The target was a bacteriocin immunity protein from Weissella.

Target sequence: MFFNKQRRIDRLERAQVLDAVMGLQQVLNEADVINELLLVAQRVATRMERGEDARRWANRLVAYIDFSVFNRTFTLPDGAAPYVAQLREIGKLAGVNGAYRTDYGSAAQF

Starting antibody Fv, numbered sequentially along each chain: VH: QVQLVQSGAEVKKPGASVKVSCKASGYTFIDYAMNWMRQAPGQGLEWMGWIMVRYGIATYADKFQGRVTFTLDTSISTAYMELSRLRSDDTAVYYCARSDLYGKGAALDYWGQGTLVTVSS VL: DVVMTQSPLSLPVTLGQPASISCRSSQSLVNSNGRSRLHWYLQKPGQSPQLLIYLASKRASGVPDRFSGSGSGTDFTLKISRVEAEDVGVYYCMQAVTKLDTFGQGTKLEIK

A model of the two together, with the target as the first chain:
Amino acid sequence: MFFNKQRRIDRLERAQVLDAVMGLQQVLNEADVINELLLVAQRVATRMERGEDARRWANRLVAYIDFSVFNRTFTLPDGAAPYVAQLREIGKLAGVNGAYRTDYGSAAQF
Amino acid sequence: QVQLVQSGAEVKKPGASVKVSCKASGYTFIDYAMNWMRQAPGQGLEWMGWIMVRYGIATYADKFQGRVTFTLDTSISTAYMELSRLRSDDTAVYYCARSDLYGKGAALDYWGQGTLVTVSS
Amino acid sequence: DVVMTQSPLSLPVTLGQPASISCRSSQSLVNSNGRSRLHWYLQKPGQSPQLLIYLASKRASGVPDRFSGSGSGTDFTLKISRVEAEDVGVYYCMQAVTKLDTFGQGTKLEIK
Repeated sequence: MFFNKQRRIDRLERAQVLDAVMGLQQVLNEADVINELLLVAQRVATRMERGEDARRWANRLVAYIDFSVFNRTFTLPDGAAPYVAQLREIGKLAGVNGAYRTDYGSAAQF
Repeated sequence: QVQLVQSGAEVKKPGASVKVSCKASGYTFIDYAMNWMRQAPGQGLEWMGWIMVRYGIATYADKFQGRVTFTLDTSISTAYMELSRLRSDDTAVYYCARSDLYGKGAALDYWGQGTLVTVSS
Repeated sequence: DVVMTQSPLSLPVTLGQPASISCRSSQSLVNSNGRSRLHWYLQKPGQSPQLLIYLASKRASGVPDRFSGSGSGTDFTLKISRVEAEDVGVYYCMQAVTKLDTFGQGTKLEIK
């Protein structure tokens, strides 16, 4: 009972991250924006399809975006904000062990 | 609604430090960045840097690097700016202002009332 | 650092007449999505600055439509179609393209 419920939650969260990442990629493509974020987003999508931890990768992706925008490494087009917000809500659930603290803004972690 | 309330005026001697507070209300504090500016008497605005509240990580303008520190107390939605080794040319009104990187291109949409810091020997 | 140059620095205007303020940057302010990260602020006498125009041309909440912003890249203009007494103050442009924001010197608008 408990393990089956957790497996369902994990699948739903992976699907939600995948949907948010695909929406983010669509907004970037429609704005004809080519940057490192497109590559990072694709790598996160692949990890969701492989069954990796949705909360960890959403947390890392959001932190990467926040620091990249803060440091002006890239900008986000209009319409990206809702997808970042969706990823943030899932990423909040990652806990201390899933939280990204030492590689802020690095694409290499993906 | 959105409001930034700063601490009161300060008079300091050269070589001292000052810590100005900026208390935020009417919005989710960790969702925004906090910026600090100053304005010397009769002069223009000067950007000192900013802090991303969610992560507690700051960027400082080159001129102030090594003398300024931005800190936070998220439990009371308050940002702080501390400037050390004060000189007479640090006399200015110091402002906080918030920005939203994702919505308005880092525009400073709400400002505190300002804090006069006077440095005199 | 990106240098922001405003002209004129002093702008006396007759009430009801148009006013125009120029802001030029030392490098392009257009990001990859075609938007210019150039913002305008008004500081009325004795007050804190307030956001007037963001992203070169978007009016902030509560800003009258007699204010308009235009330009892209390196050259930007703030226009007031009919100056009113409440428009007196110092106007600043600011760039937010690099991680080190910079302001122009300010343009003081006064009524003749």

All structures and changes in binding were computed, and none was measured.

## Candidate 1: heavy M52->I

Heavy M52->I was expected to reduce affinity relative to the starting design. In CDR-H2, the methionine had rested against target D66, F67 and F70, all in one helix. The isoleucine variant could not be placed reliably, so its contacts were unknown. A shorter, branched side chain may have fitted this surface less well than flexible methionine.

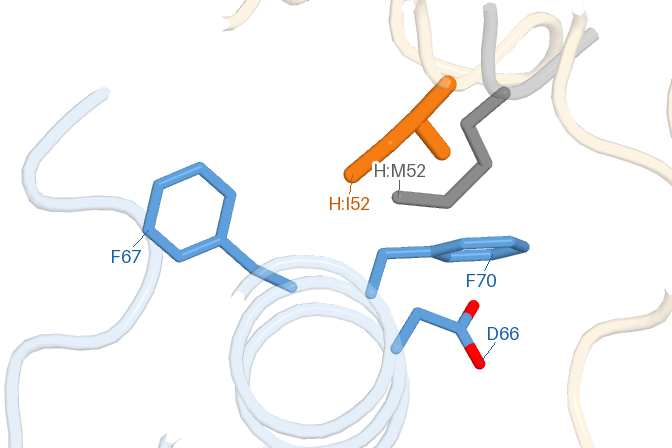
Heavy M52->I, with the old side chain in gray, the new one in orange, and target D66, F67 and F70 in blue. Dashes in these pictures mark polar contacts in a single prediction; a bond that most other predictions lack is treated as absent in the text.

## Candidate 2: light K99->E

With light K99->E, predicted affinity decreased sharply. The CDR-L3 lysine had lain against target N71 and R72, and the glutamate variant gave no dependable model of the complex. Although an acid beside target R72 might have seemed attractive, lysine's length or charge apparently suited the site better.

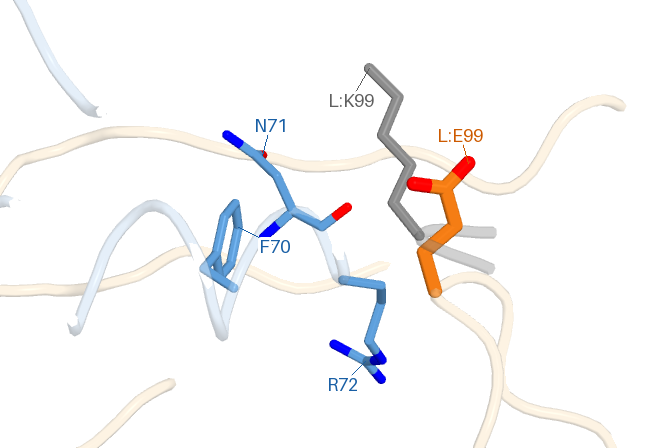
Light K99->E beside target F70, N71 and R72.

## Candidate 3: heavy T59->V

Heavy T59->V left predicted affinity essentially unchanged and was not kept. The two similarly shaped side chains both contacted target F70 from CDR-H2, suggesting that the threonine hydroxyl contributed little.

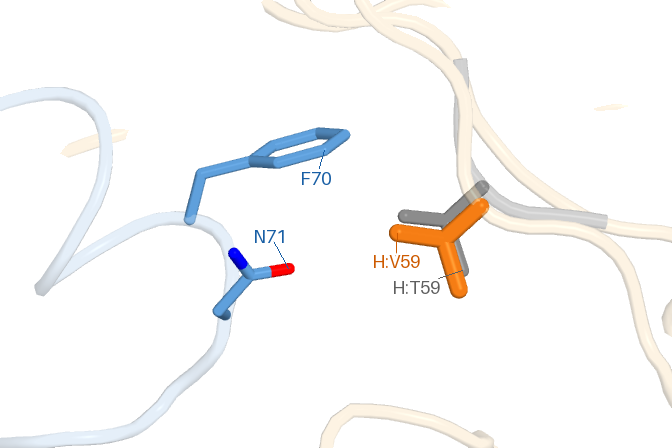
Heavy T59->V with target F70 and N71.

## Candidate 4: light N33->R

The predicted effect of light N33->R was negative. The CDR-L1 asparagine had hydrogen-bonded to the backbone of target L76 and touched P77. Arginine lay along target T75, L76 and P77 without that bond, and light N31 lost its packing against target T75. Broader contact seemed a poor substitute for a well-placed hydrogen bond to this loop.

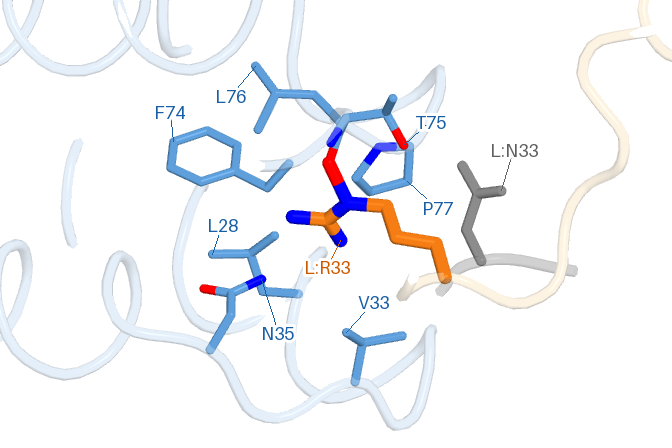
Light N33->R with target residues including T75, L76 and P77.

## Candidate 5: light A96->T

Light A96->T was expected to enhance affinity, and this candidate became the running best. Before and after, the CDR-L3 residue formed a hydrogen bond to target R72 through its own backbone. That unchanged contact did not explain the gain.

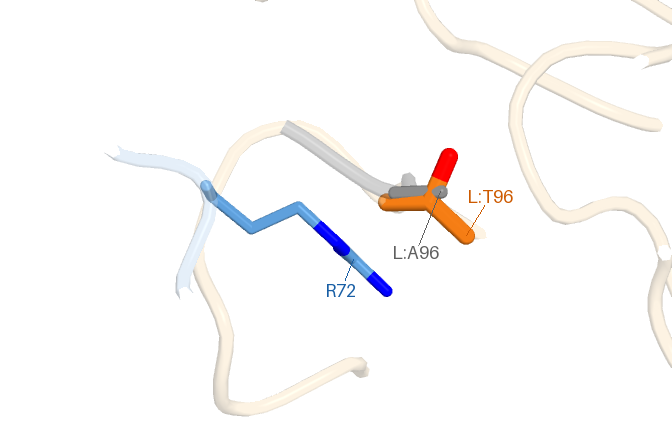
Light A96->T next to target R72.

## Candidate 6: light R37->K

Light R37->K made the design less likely to bind, by the model. Lysine kept a positive charge near target R72 but lost the contact that the CDR-L1 arginine had made with target T75. Heavy T59 also lost contact with target F70, as did heavy L101 with target D66. The mutation thus appeared to sacrifice packing without relieving the repulsion.

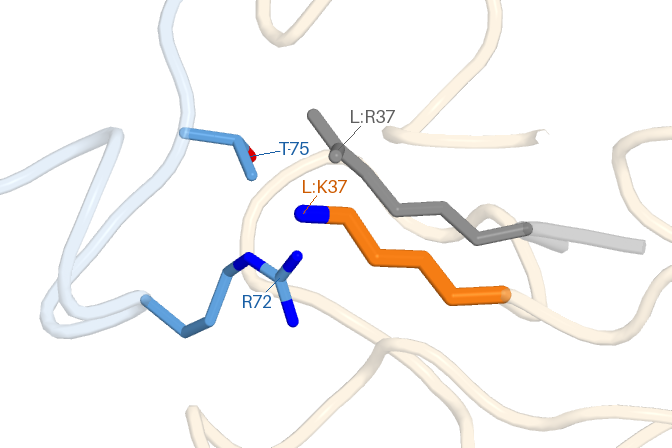
Light R37->K with target R72 and T75.

## Candidate 7: heavy D100->P

The predicted effect of heavy D100->P was neutral, and the running best stood. Neither residue made a lasting contact with the target from this CDR-H3 position. Light S32 lost a hydrogen bond to the backbone of target T75, at no evident cost.

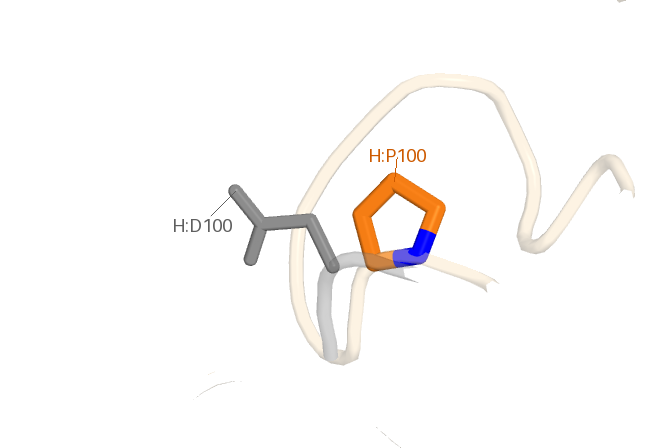
Heavy D100->P, with no target residue near enough to be drawn.

## Candidate 8: heavy M52->H

Heavy M52->H was expected to reduce affinity greatly. No reliable structure showed what replaced methionine's contacts with target D66, F67 and F70. Histidine is rigid and more polar, and like isoleucine it may have been unable to follow the surface of the two phenylalanines.

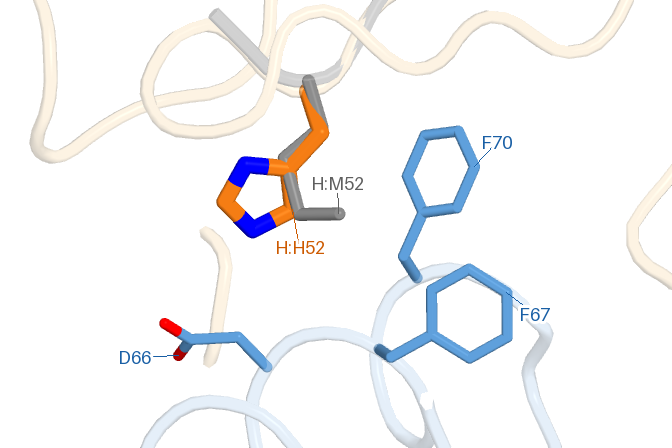
Heavy M52->H beside target D66, F67 and F70.

## Candidate 9: light V97->W

Predicted affinity decreased with light V97->W. Both residues only grazed target R72 from CDR-L3, so the large ring added no substantial contact. Light S32 meanwhile lost its hydrogen bonds to both the backbone and side chain of target T75, suggesting that the bulk disturbed neighbouring CDR-L1.

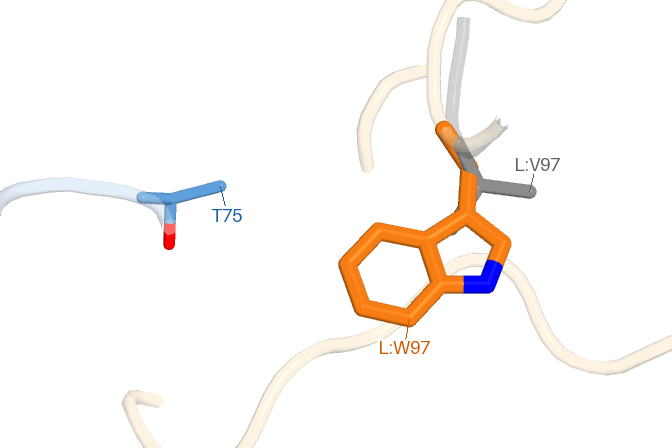
Light V97->W with target T75.

## Candidate 10: heavy R54->Y

Heavy R54->Y was expected to hurt. The CDR-H2 arginine had packed against target R88 despite their like charges, whereas tyrosine merely brushed target K92. Heavy Y102 also lost its hydrogen bond to the backbone of target D66. These losses probably outweighed any relief from repulsion.

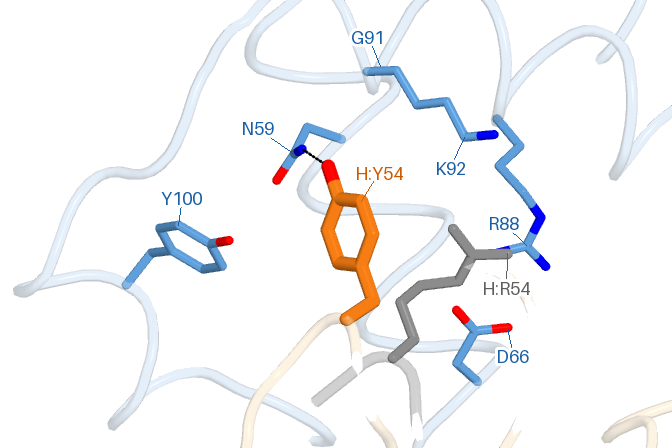
Heavy R54->Y among target residues including D66, R88 and K92.

## Candidate 11: heavy Y55->K

Heavy Y55->K had a strongly negative predicted effect. The CDR-H2 tyrosine had covered target A63, D66 and F67 while hydrogen-bonding to D66, and the lysine variant's placement was uncertain. Lysine could in principle pair with the aspartate, but it presumably could not replace a ring and hydroxyl acting together.

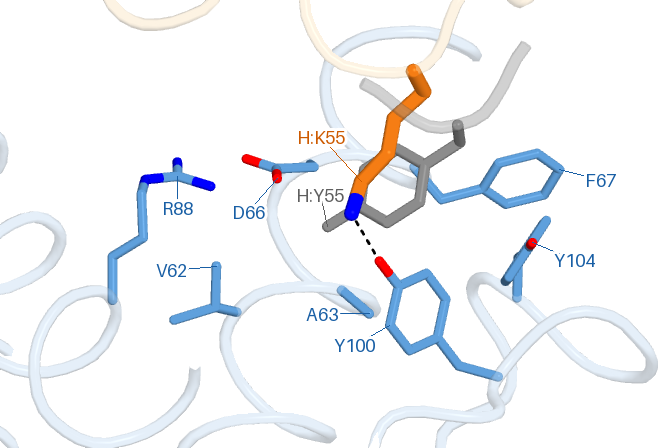
Heavy Y55->K with target residues including A63, D66 and F67.

## Candidate 12: heavy M52->W

The candidate carrying heavy M52->W was far less likely to bind, by the model. Again, no trustworthy complex emerged. Tryptophan may have been too bulky for methionine's place against target D66, F67 and F70. Together with the isoleucine and histidine results, this suggested that the site needed a slender, flexible shape as well as hydrophobicity.

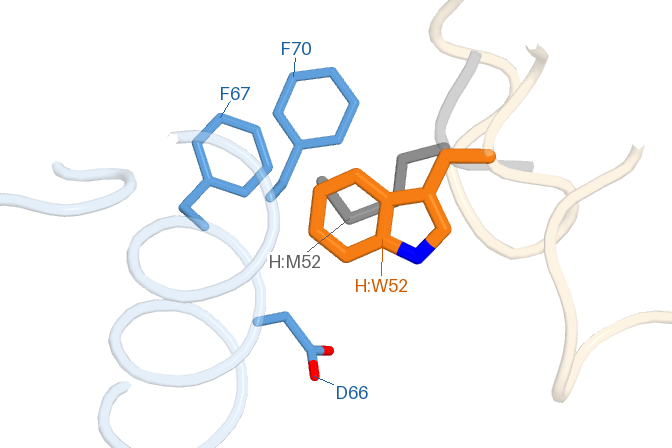
Heavy M52->W with target D66, F67 and F70.

## Candidate 13: heavy I57->V

With heavy I57->V, predicted affinity increased, and the mutation joined light A96->T in the running best. Valine, one carbon smaller, preserved the CDR-H2 contact with target F67, while light S32 lost its hydrogen bond to the backbone of target T75. The smaller residue may have sat more easily against the ring, but the contacts alone did not account for the improvement.

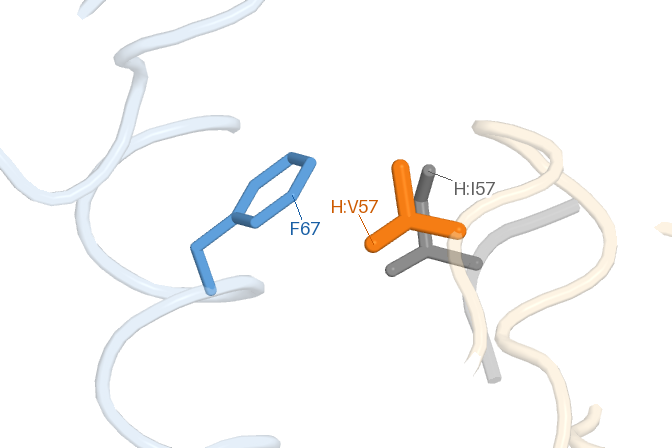
Heavy I57->V next to target F67.

## Candidate 14: light K99->Y

Light K99->Y was expected to reduce affinity. Lysine had packed against target N71 and R72, which tyrosine only skimmed. As with glutamate, the result was consistent with a preference for a long, flexible, positively charged side chain.

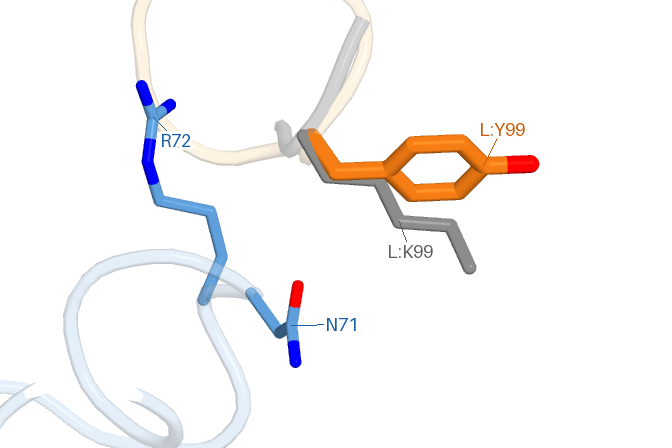
Light K99->Y beside target N71 and R72.

## Candidate 15: light N31->D

Light N31->D was expected to help and was carried forward. In the previous running best, this CDR-L1 asparagine had only rested against target T75, whereas aspartate also hydrogen-bonded to it. Light N33 gained a hydrogen bond to target T75 and contact with P77, and light R37 gained packing against target T75. The carboxylate, a strong hydrogen-bond acceptor, may have settled CDR-L1 against the target loop.

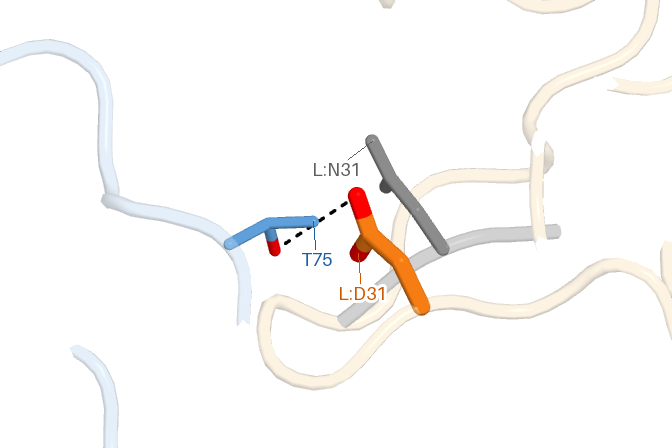
Light N31->D with target T75.

## Candidate 16: heavy L101->Y

Heavy L101->Y caused a large decrease in predicted affinity. The CDR-H3 leucine had contacted target D66, V69 and F70, but tyrosine retained only F70. Heavy T59 also lost its contact with target F70. The longer, flat side chain probably could not nestle against the helix as leucine had.

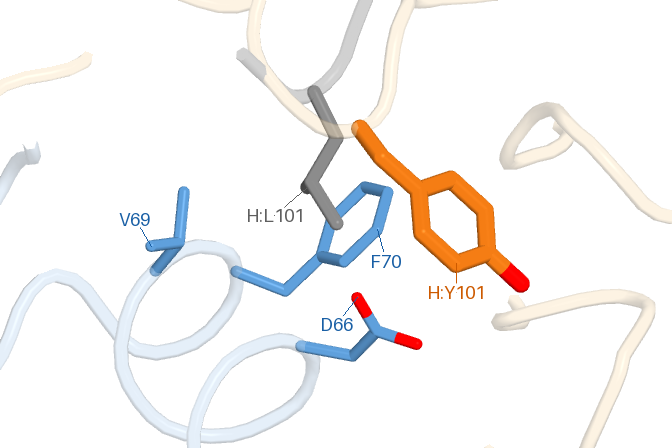
Heavy L101->Y beside target D66, V69 and F70.

## Final design and target preferences

Candidate 15 was the best overall, combining light A96->T / heavy I57->V / light N31->D. Its interface was modelled with confidence, and it was predicted to be far more likely to bind than the starting design.

Final sequence: VH: QVQLVQSGAEVKKPGASVKVSCKASGYTFIDYAMNWMRQAPGQGLEWMGWIMVRYGVATYADKFQGRVTFTLDTSISTAYMELSRLRSDDTAVYYCARSDLYGKGAALDYWGQGTLVTVSS VL: DVVMTQSPLSLPVTLGQPASISCRSSQSLVDSNGRSRLHWYLQKPGQSPQLLIYLASKRASGVPDRFSGSGSGTDFTLKISRVEAEDVGVYYCMQTVTKLDTFGQGTKLEIK

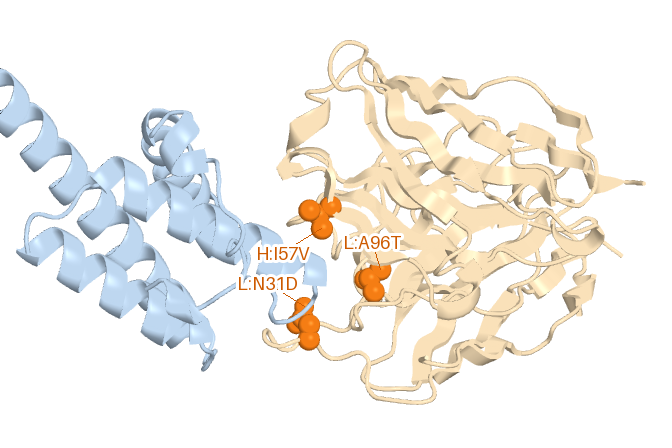
The final complex, with the target in pale blue, the binder in pale orange, and side chains that differ from the start as orange spheres.

The predictions favored a close heavy-chain fit against the target helix bearing D66, F67, V69 and F70. This meant flexible methionine at heavy 52, leucine at heavy 101, valine at heavy 57, and either threonine or valine at heavy 59. Heavy Y55 and Y102 combined aromatic packing with hydrogen bonds to target D66, and heavy W50 contacted target F70 and R72, although heavy W50 and Y102 were never varied.

On the light chain, the predictions favored short hydrogen-bonding residues, D31 and N33, against the target loop from T75 to P77. Near target R72, they preferred threonine at light 96 and lysine at light 99, though that lysine was not among the final design's contacts. Salt bridges from light R35 to target D78 and from light D101 to target R72 were present at both start and finish but went untested.

The modelled results argued against rings at heavy 52, heavy 101 and light 97, branching at heavy 52, lysine at heavy 55, arginine at light 33, and glutamate or tyrosine at light 99. They also cautioned against replacing an arginine merely because it lay near a like charge, since heavy R54 and light R37 each supplied packing that their replacements lost.